An exposed β-strand edge offers backbone hydrogen bonds to a partner, but a binder must also suit the side chains around it. On this DUF6036 domain-containing protein from Verrucomicrobiae, that meant accommodating aromatic rings, polar loops and charges of both signs with a minibinder of only 63 residues. All structures and binding outcomes here were computational predictions, with nothing measured in an assay.

Target sequence: MTTIEDVTLRVLDALNASGTPHMLVGSFSSNLYGIPRSTKDADFVLELQGDLGRTFFASLGAGFEIDPQLKFETNTGTFKQELRFQGTPFTVELFRLSDDSFDQERYRRRLPARLFGRQAWVPTAEDVIVMKVRWCRPKDREDVRNVLTVQRGKLDWAYIEQWCRQHGTLALLEEIRRTVPDI

Starting binder: RLKKIKFKFDEDGDNGTVEIVDEDGSETIKIEIVSGSDNEKFYPRRQRNIRKLEEELKKELKQ

Predicted structure:
């Protein structure tokens, strides 16, 4: 049975083989630092000047369907491409790296990690928190709460609060923080 | 051939499409406009990004 982890790994291997600089974001990145939850989506940020070529898509192997619909994501101001895996609800989203100052900072600060038996690049725990507080969906708030619970005293709070202040999300950050037990 | 840019937004103004259509209607490049978050603090940024997209599309059509 093909899992979302298997699908994500195939995309990761293709990105590494093509030498495409990237960062795995979304729930897989927050799961690394918090309490893992199930997901049907894998999200990557790509540092890419041109298009991914035919060779890249061929290297994914059988089962991937490329959504031909061009999508512009308004919050990032970038285009994204979607892949689906045949016979499953699984999707992969490939975002272009945004020129937003925080998005650039997050990318610059990315860290190597071992995921699925492979080396991948992921945001720092602090940048996961900053981004998810900014994105602010109900599941993002829960992901932040879980990262705060697990990481506790390991976080650079001055950094987090500086960015949340710039983003106007400091009050939301503190609201979430108050829900985390003092431990 | 002359080309037209057509924006259509849903009721909230955050999602929609933009189409670049040949004068004879034969065919189009369609861009879906999506928002992964509806956070109000993003609204000015979303509007700026949509304006930038429109400007880039018009620039490409100018010749």

Residues numbered up to 63 below are the binder's, and all higher numbers are the target's. In the starting model, the binder's third strand paired with the target from L70 to T74, the following loop reached W135, and the helix lay over F72 and N75. Each mutant was built on the best design so far, called the reference, and compared with it.

K41H/R46M/L53N changed the helix, where K41 had grazed the target's H167 and G168, R46 had rested on T74 and hydrogen-bonded to N75, and L53 had covered F72. The mutant ranked far worse and could not be placed reliably. Losing a hydrogen bond and a hydrophobic contact together may have been responsible.

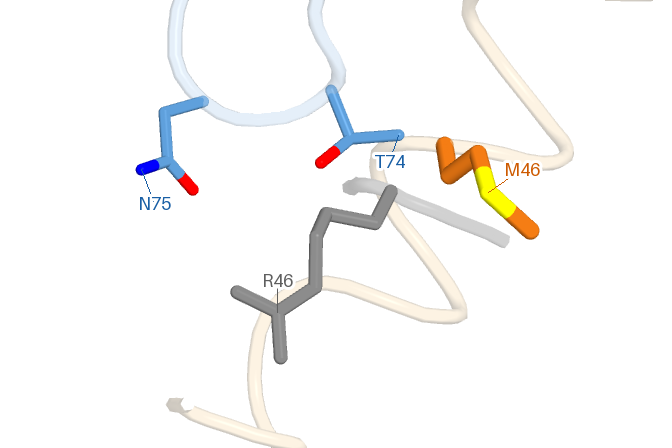
R46M beside target T74 and N75, with the old side chain gray, the new one orange and target residues blue. Throughout, dashed lines are the polar contacts of just the one model drawn; some don't hold up in repeat predictions, and the text doesn't count them.

In K30A/V34Q/I50M, the affected residues were K30, whose backbone had bonded to Q69, V34, which had leaned on E73 within the paired strand, and I50, which had touched T74. The combination was predicted to weaken binding. The backbone bonds survived, Q34 traded E73 for a hydrogen bond to K80, and M50 shifted to F72. Perhaps the β-branched originals fitted better, valine being particularly suited to strands.

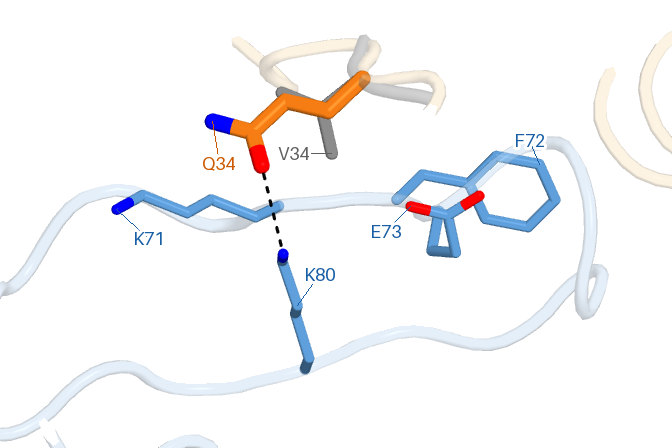
V34Q with target K71, F72, E73 and K80.

K30R/F42Y/L53S altered the lysine at Q69 and the leucine on F72, along with F42, which had nestled against N75, R134 and W135. It ranked far worse, with no dependable binding geometry. Again a polar residue had replaced L53, although the added hydroxyl at 42 was also suspect.

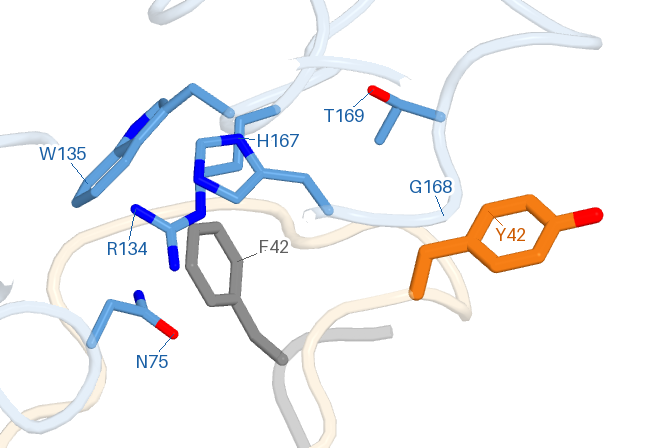
F42Y overlaid on the reference pose, near target N75, R134, W135 and H167.

F42L/L53E replaced the same ring beside W135 and the same leucine over F72. Predicted binding was much weaker, and the complex was too uncertain to interpret. A carboxylate would plausibly make a poor cover for the target's phenylalanine.

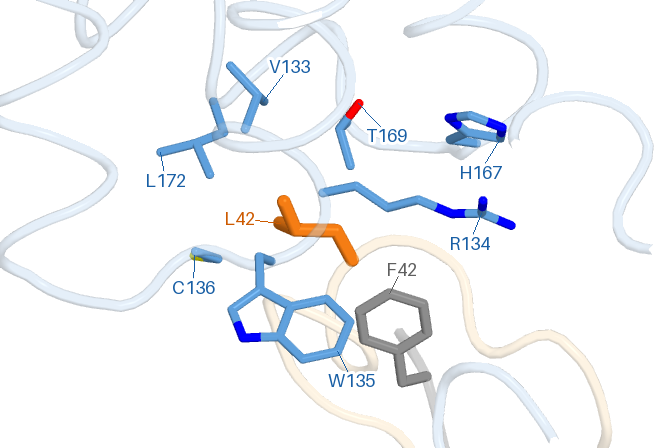
F42L superimposed on the reference pose, with target R134, W135 and H167.

F42Y/N49D paired the tyrosine with a change at N49, which had contacted F72 and G77 and bonded to the T74 backbone. This too ranked far worse and gave no trustworthy placement. Aspartate lacks asparagine's side-chain hydrogen-bond donor, a possible cost that could not be separated from the tyrosine's effect.

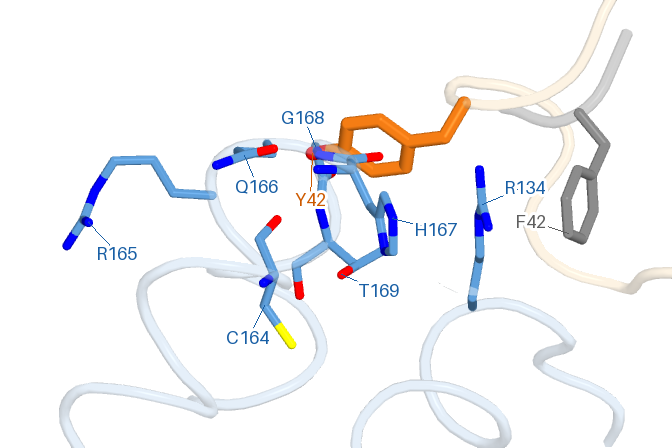
F42Y laid onto the reference pose, near target R134, H167 and T169.

K30R/F42Q revisited the lysine next to Q69 and the ring against R134 and W135. It was predicted to strengthen binding greatly and became the reference. R30 added a side-chain hydrogen bond to Q69, while Q42 bonded to R134 and the H167 backbone. Glutamine's amide can both donate and accept, which probably suited this polar patch, though either substitution could have driven the gain.

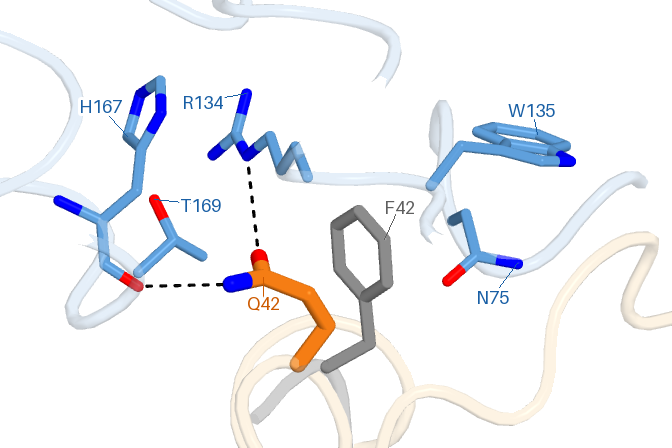
F42Q among target N75, R134, W135, H167 and T169.

I33L/G36M/R45N spanned strand, loop and helix. I33 had brushed F72 and T74, the G36 backbone had bonded to E73 and W135, and R45 had formed salt bridges with D100 and D103. The mutant ranked far worse. L33 settled on F72 and M36 against E73, K80, F95 and W135, but N45 made no lasting contact. The added packing apparently could not repay the lost charge pairing.

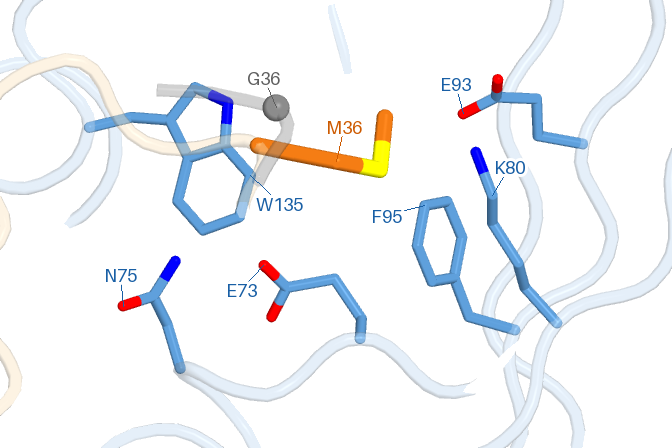
G36M with target E73, K80, F95 and W135.

I33L/S35A/L61A combined that strand substitution with removal of the S35 hydroxyl, which had bonded to T74, and shortening of L61, which had no stable target partner. The ranking was essentially unchanged, so the reference stayed. L33 met F72 and A35 only skimmed the target, suggesting that the serine's bond was dispensable or its loss offset.

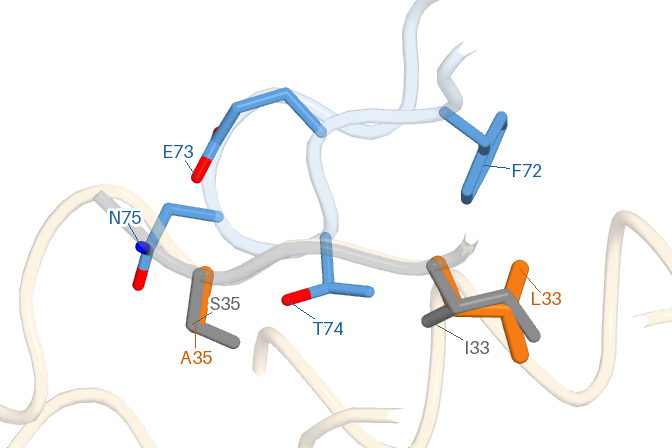
S35A and I33L alongside target F72, E73, T74 and N75.

D14T/N39L changed two loop residues: D14 had lightly touched T74, while N39 had bonded to the R134 backbone and rested against C136. The pair ranked worse. T14 lost touch with the target, L39 kept only C136, and the bonds from S37 to N75 and Q42 to R134 disappeared. The asparagine may have helped position its neighbours.

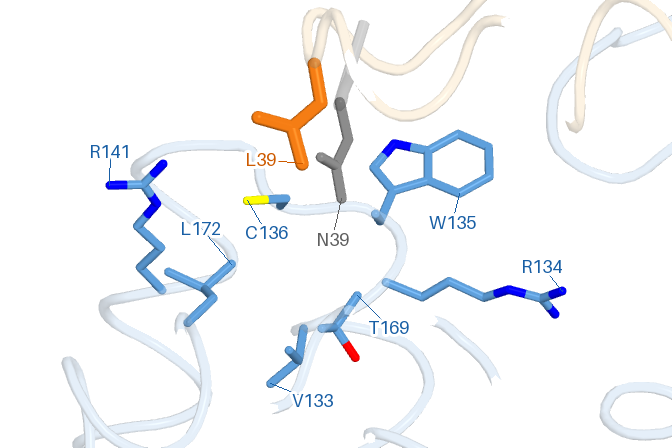
N39L near target R134, W135, C136 and L172.

G36M/R45N replaced the glycine beside E73 and W135 and the arginine bridging D100 and D103, this time leaving I33 alone. Binding was predicted to weaken sharply. M36 packed as before and N45 again found no steady partner, so I33L was not needed for such a drop.

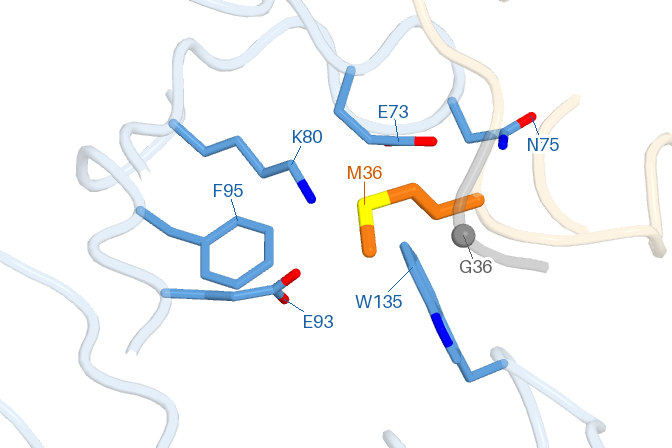
G36M facing target E73, K80, E93, F95 and W135.

G36M/K41S/L61A changed that glycine together with K41, on the fringe of H167 and G168, and the noncontacting L61. It ranked better, and all three substitutions were carried forward. M36 gave up the backbone bond to W135 but lay against E73, K80, F95 and W135, while S41 remained peripheral. Flexible, nonpolar methionine suits aromatic surfaces and was the likeliest contributor, which pointed to R45N as the earlier liability.

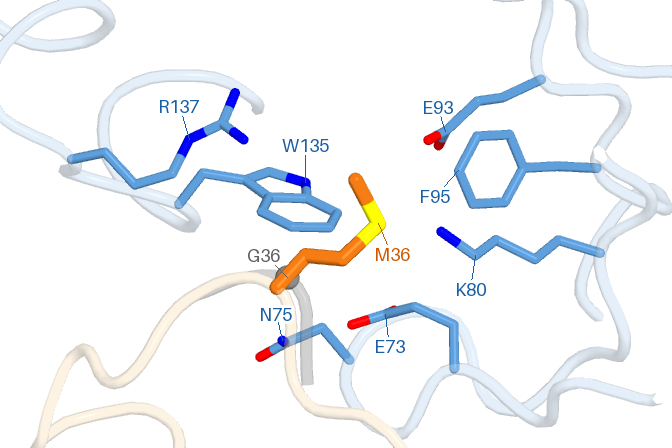
G36M amid target E73, K80, F95, W135 and R137.

G13A/I33L altered a loop glycine outside the interface and the isoleucine grazing F72 and T74. Weaker binding was predicted. L33 again reached F72, and binder V34 switched from E73 to K71, but these contacts explained little. Since I33L had been tolerated once, the loop may have needed glycine's conformational freedom.

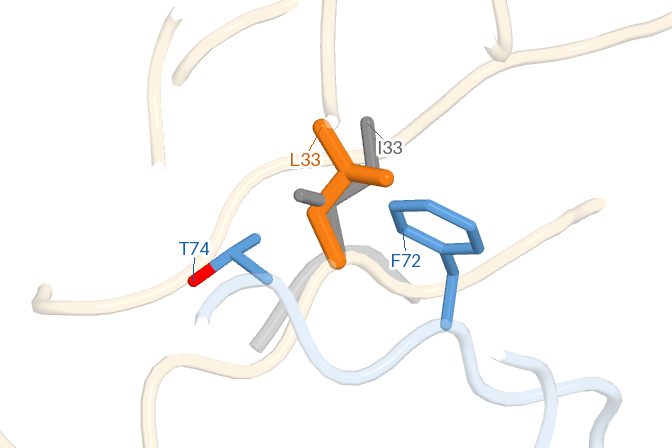
I33L next to target F72 and T74.

I20L/S35A/R45N involved I20, which had no regular target contact, the serine bonded to T74, and the salt-bridging arginine. It ranked far worse. N45 retained the bond to the N75 backbone but engaged neither D100 nor D103. Every mutant carrying R45N had now fallen steeply, implicating the lost salt bridges.

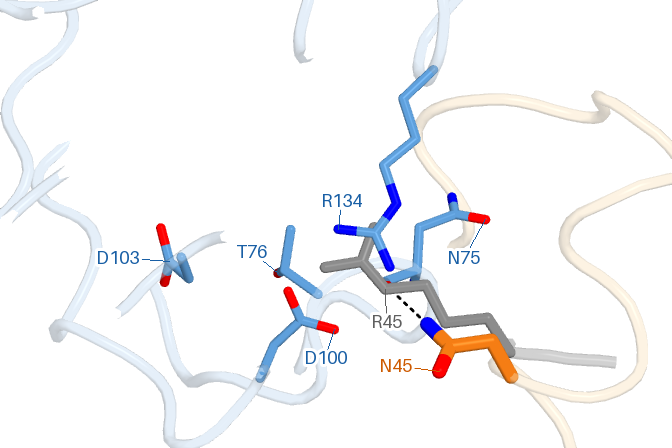
R45N with target N75, D100, D103 and R134.

R30K/E32K/I33K put lysines along the pairing strand, where R30 had bonded to Q69, E32 had lain against Q69 and K71, and I33 had skirted F72. This was predicted to weaken binding substantially. Strand pairing persisted, but the side-chain bond to Q69 went, as did the contact of I31 with L70. Crowding positive charge near the target's K71 was probably unfavorable too.

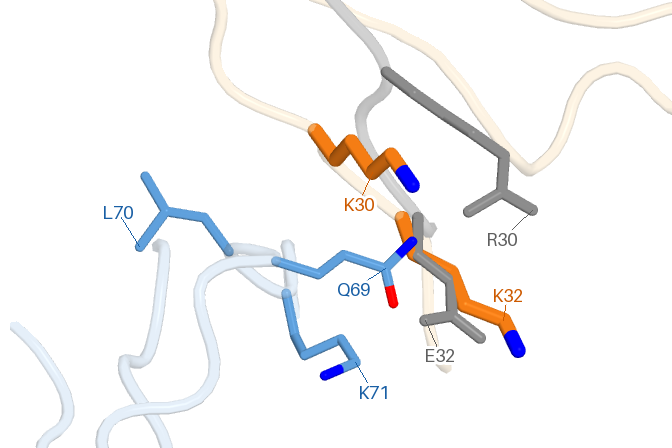
E32K and R30K opposite target Q69, L70 and K71.

K3R/K59E exchanged two lysines that had made no sustained contact with the target. The ranking hardly moved, and neither substitution was kept. The new side chains also stayed off the interface, which presumably explained the indifference.

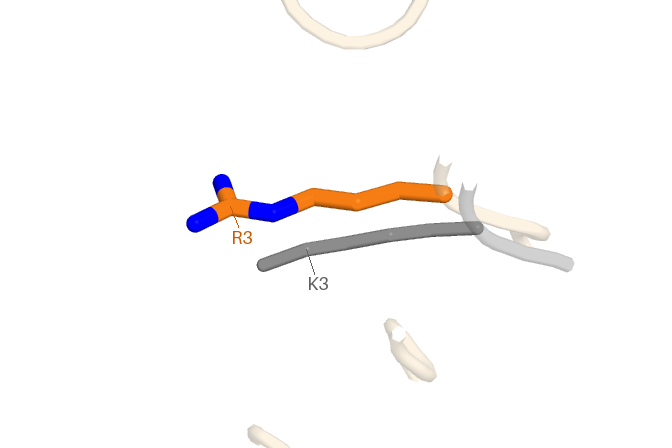
K3R, with no target residue near enough to draw.

G13A/N39L changed the noncontacting loop glycine and the asparagine bonded to the R134 backbone. The mutant ranked far worse. L39 lay against R134, C136 and L172, but its side chain could not supply the hydrogen bond. Each substitution had appeared in an earlier losing mutant, so both may have contributed.

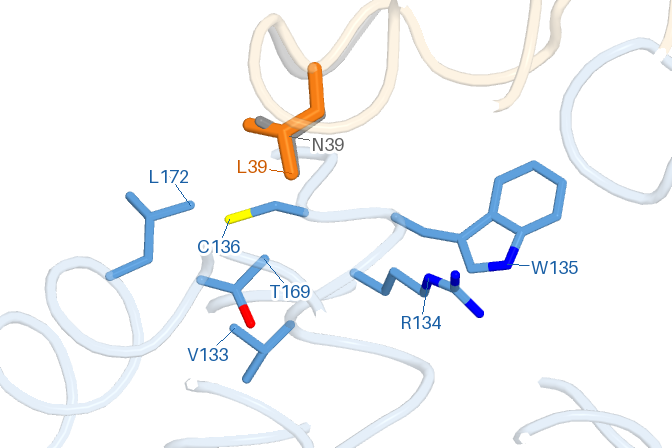
N39L beside target R134, C136, T169 and L172.

The best design overall carried K30R/G36M/K41S/F42Q/L61A. It ranked far better than the start and had a confidently predicted interface.

Final binder: RLKKIKFKFDEDGDNGTVEIVDEDGSETIRIEIVSMSDNESQYPRRQRNIRKLEEELKKEAKQ

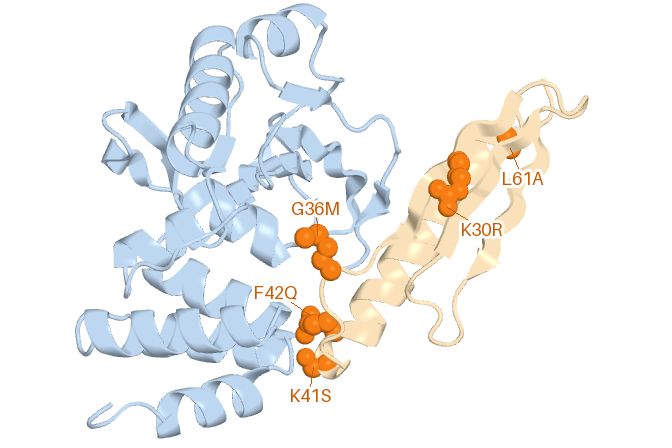
The final complex, with the target pale blue, the binder pale orange and side chains that differ from the start as orange spheres.

Against this target, the predictions favored a strand paired through binder E32 and V34, with I31 against L70 and F79 and arginine at 30 reaching Q69. In the loop they favored methionine at 36 against F95 and W135, and asparagine at 39 to bond to the R134 backbone. The preferred helix presented glutamine at 42 to R134 and H167, arginine at 45 to D100 and D103, a neutral amide at 49 to the T74 backbone, and leucine at 53 to F72 and F79. Although substitutions were only ever tried in combination, the predictions argued most consistently against losing the charge at 45 or making 53 polar. They also disfavored designs with tyrosine or leucine at 42, leucine at 39, alanine at 13, or a run of lysines along the pairing strand.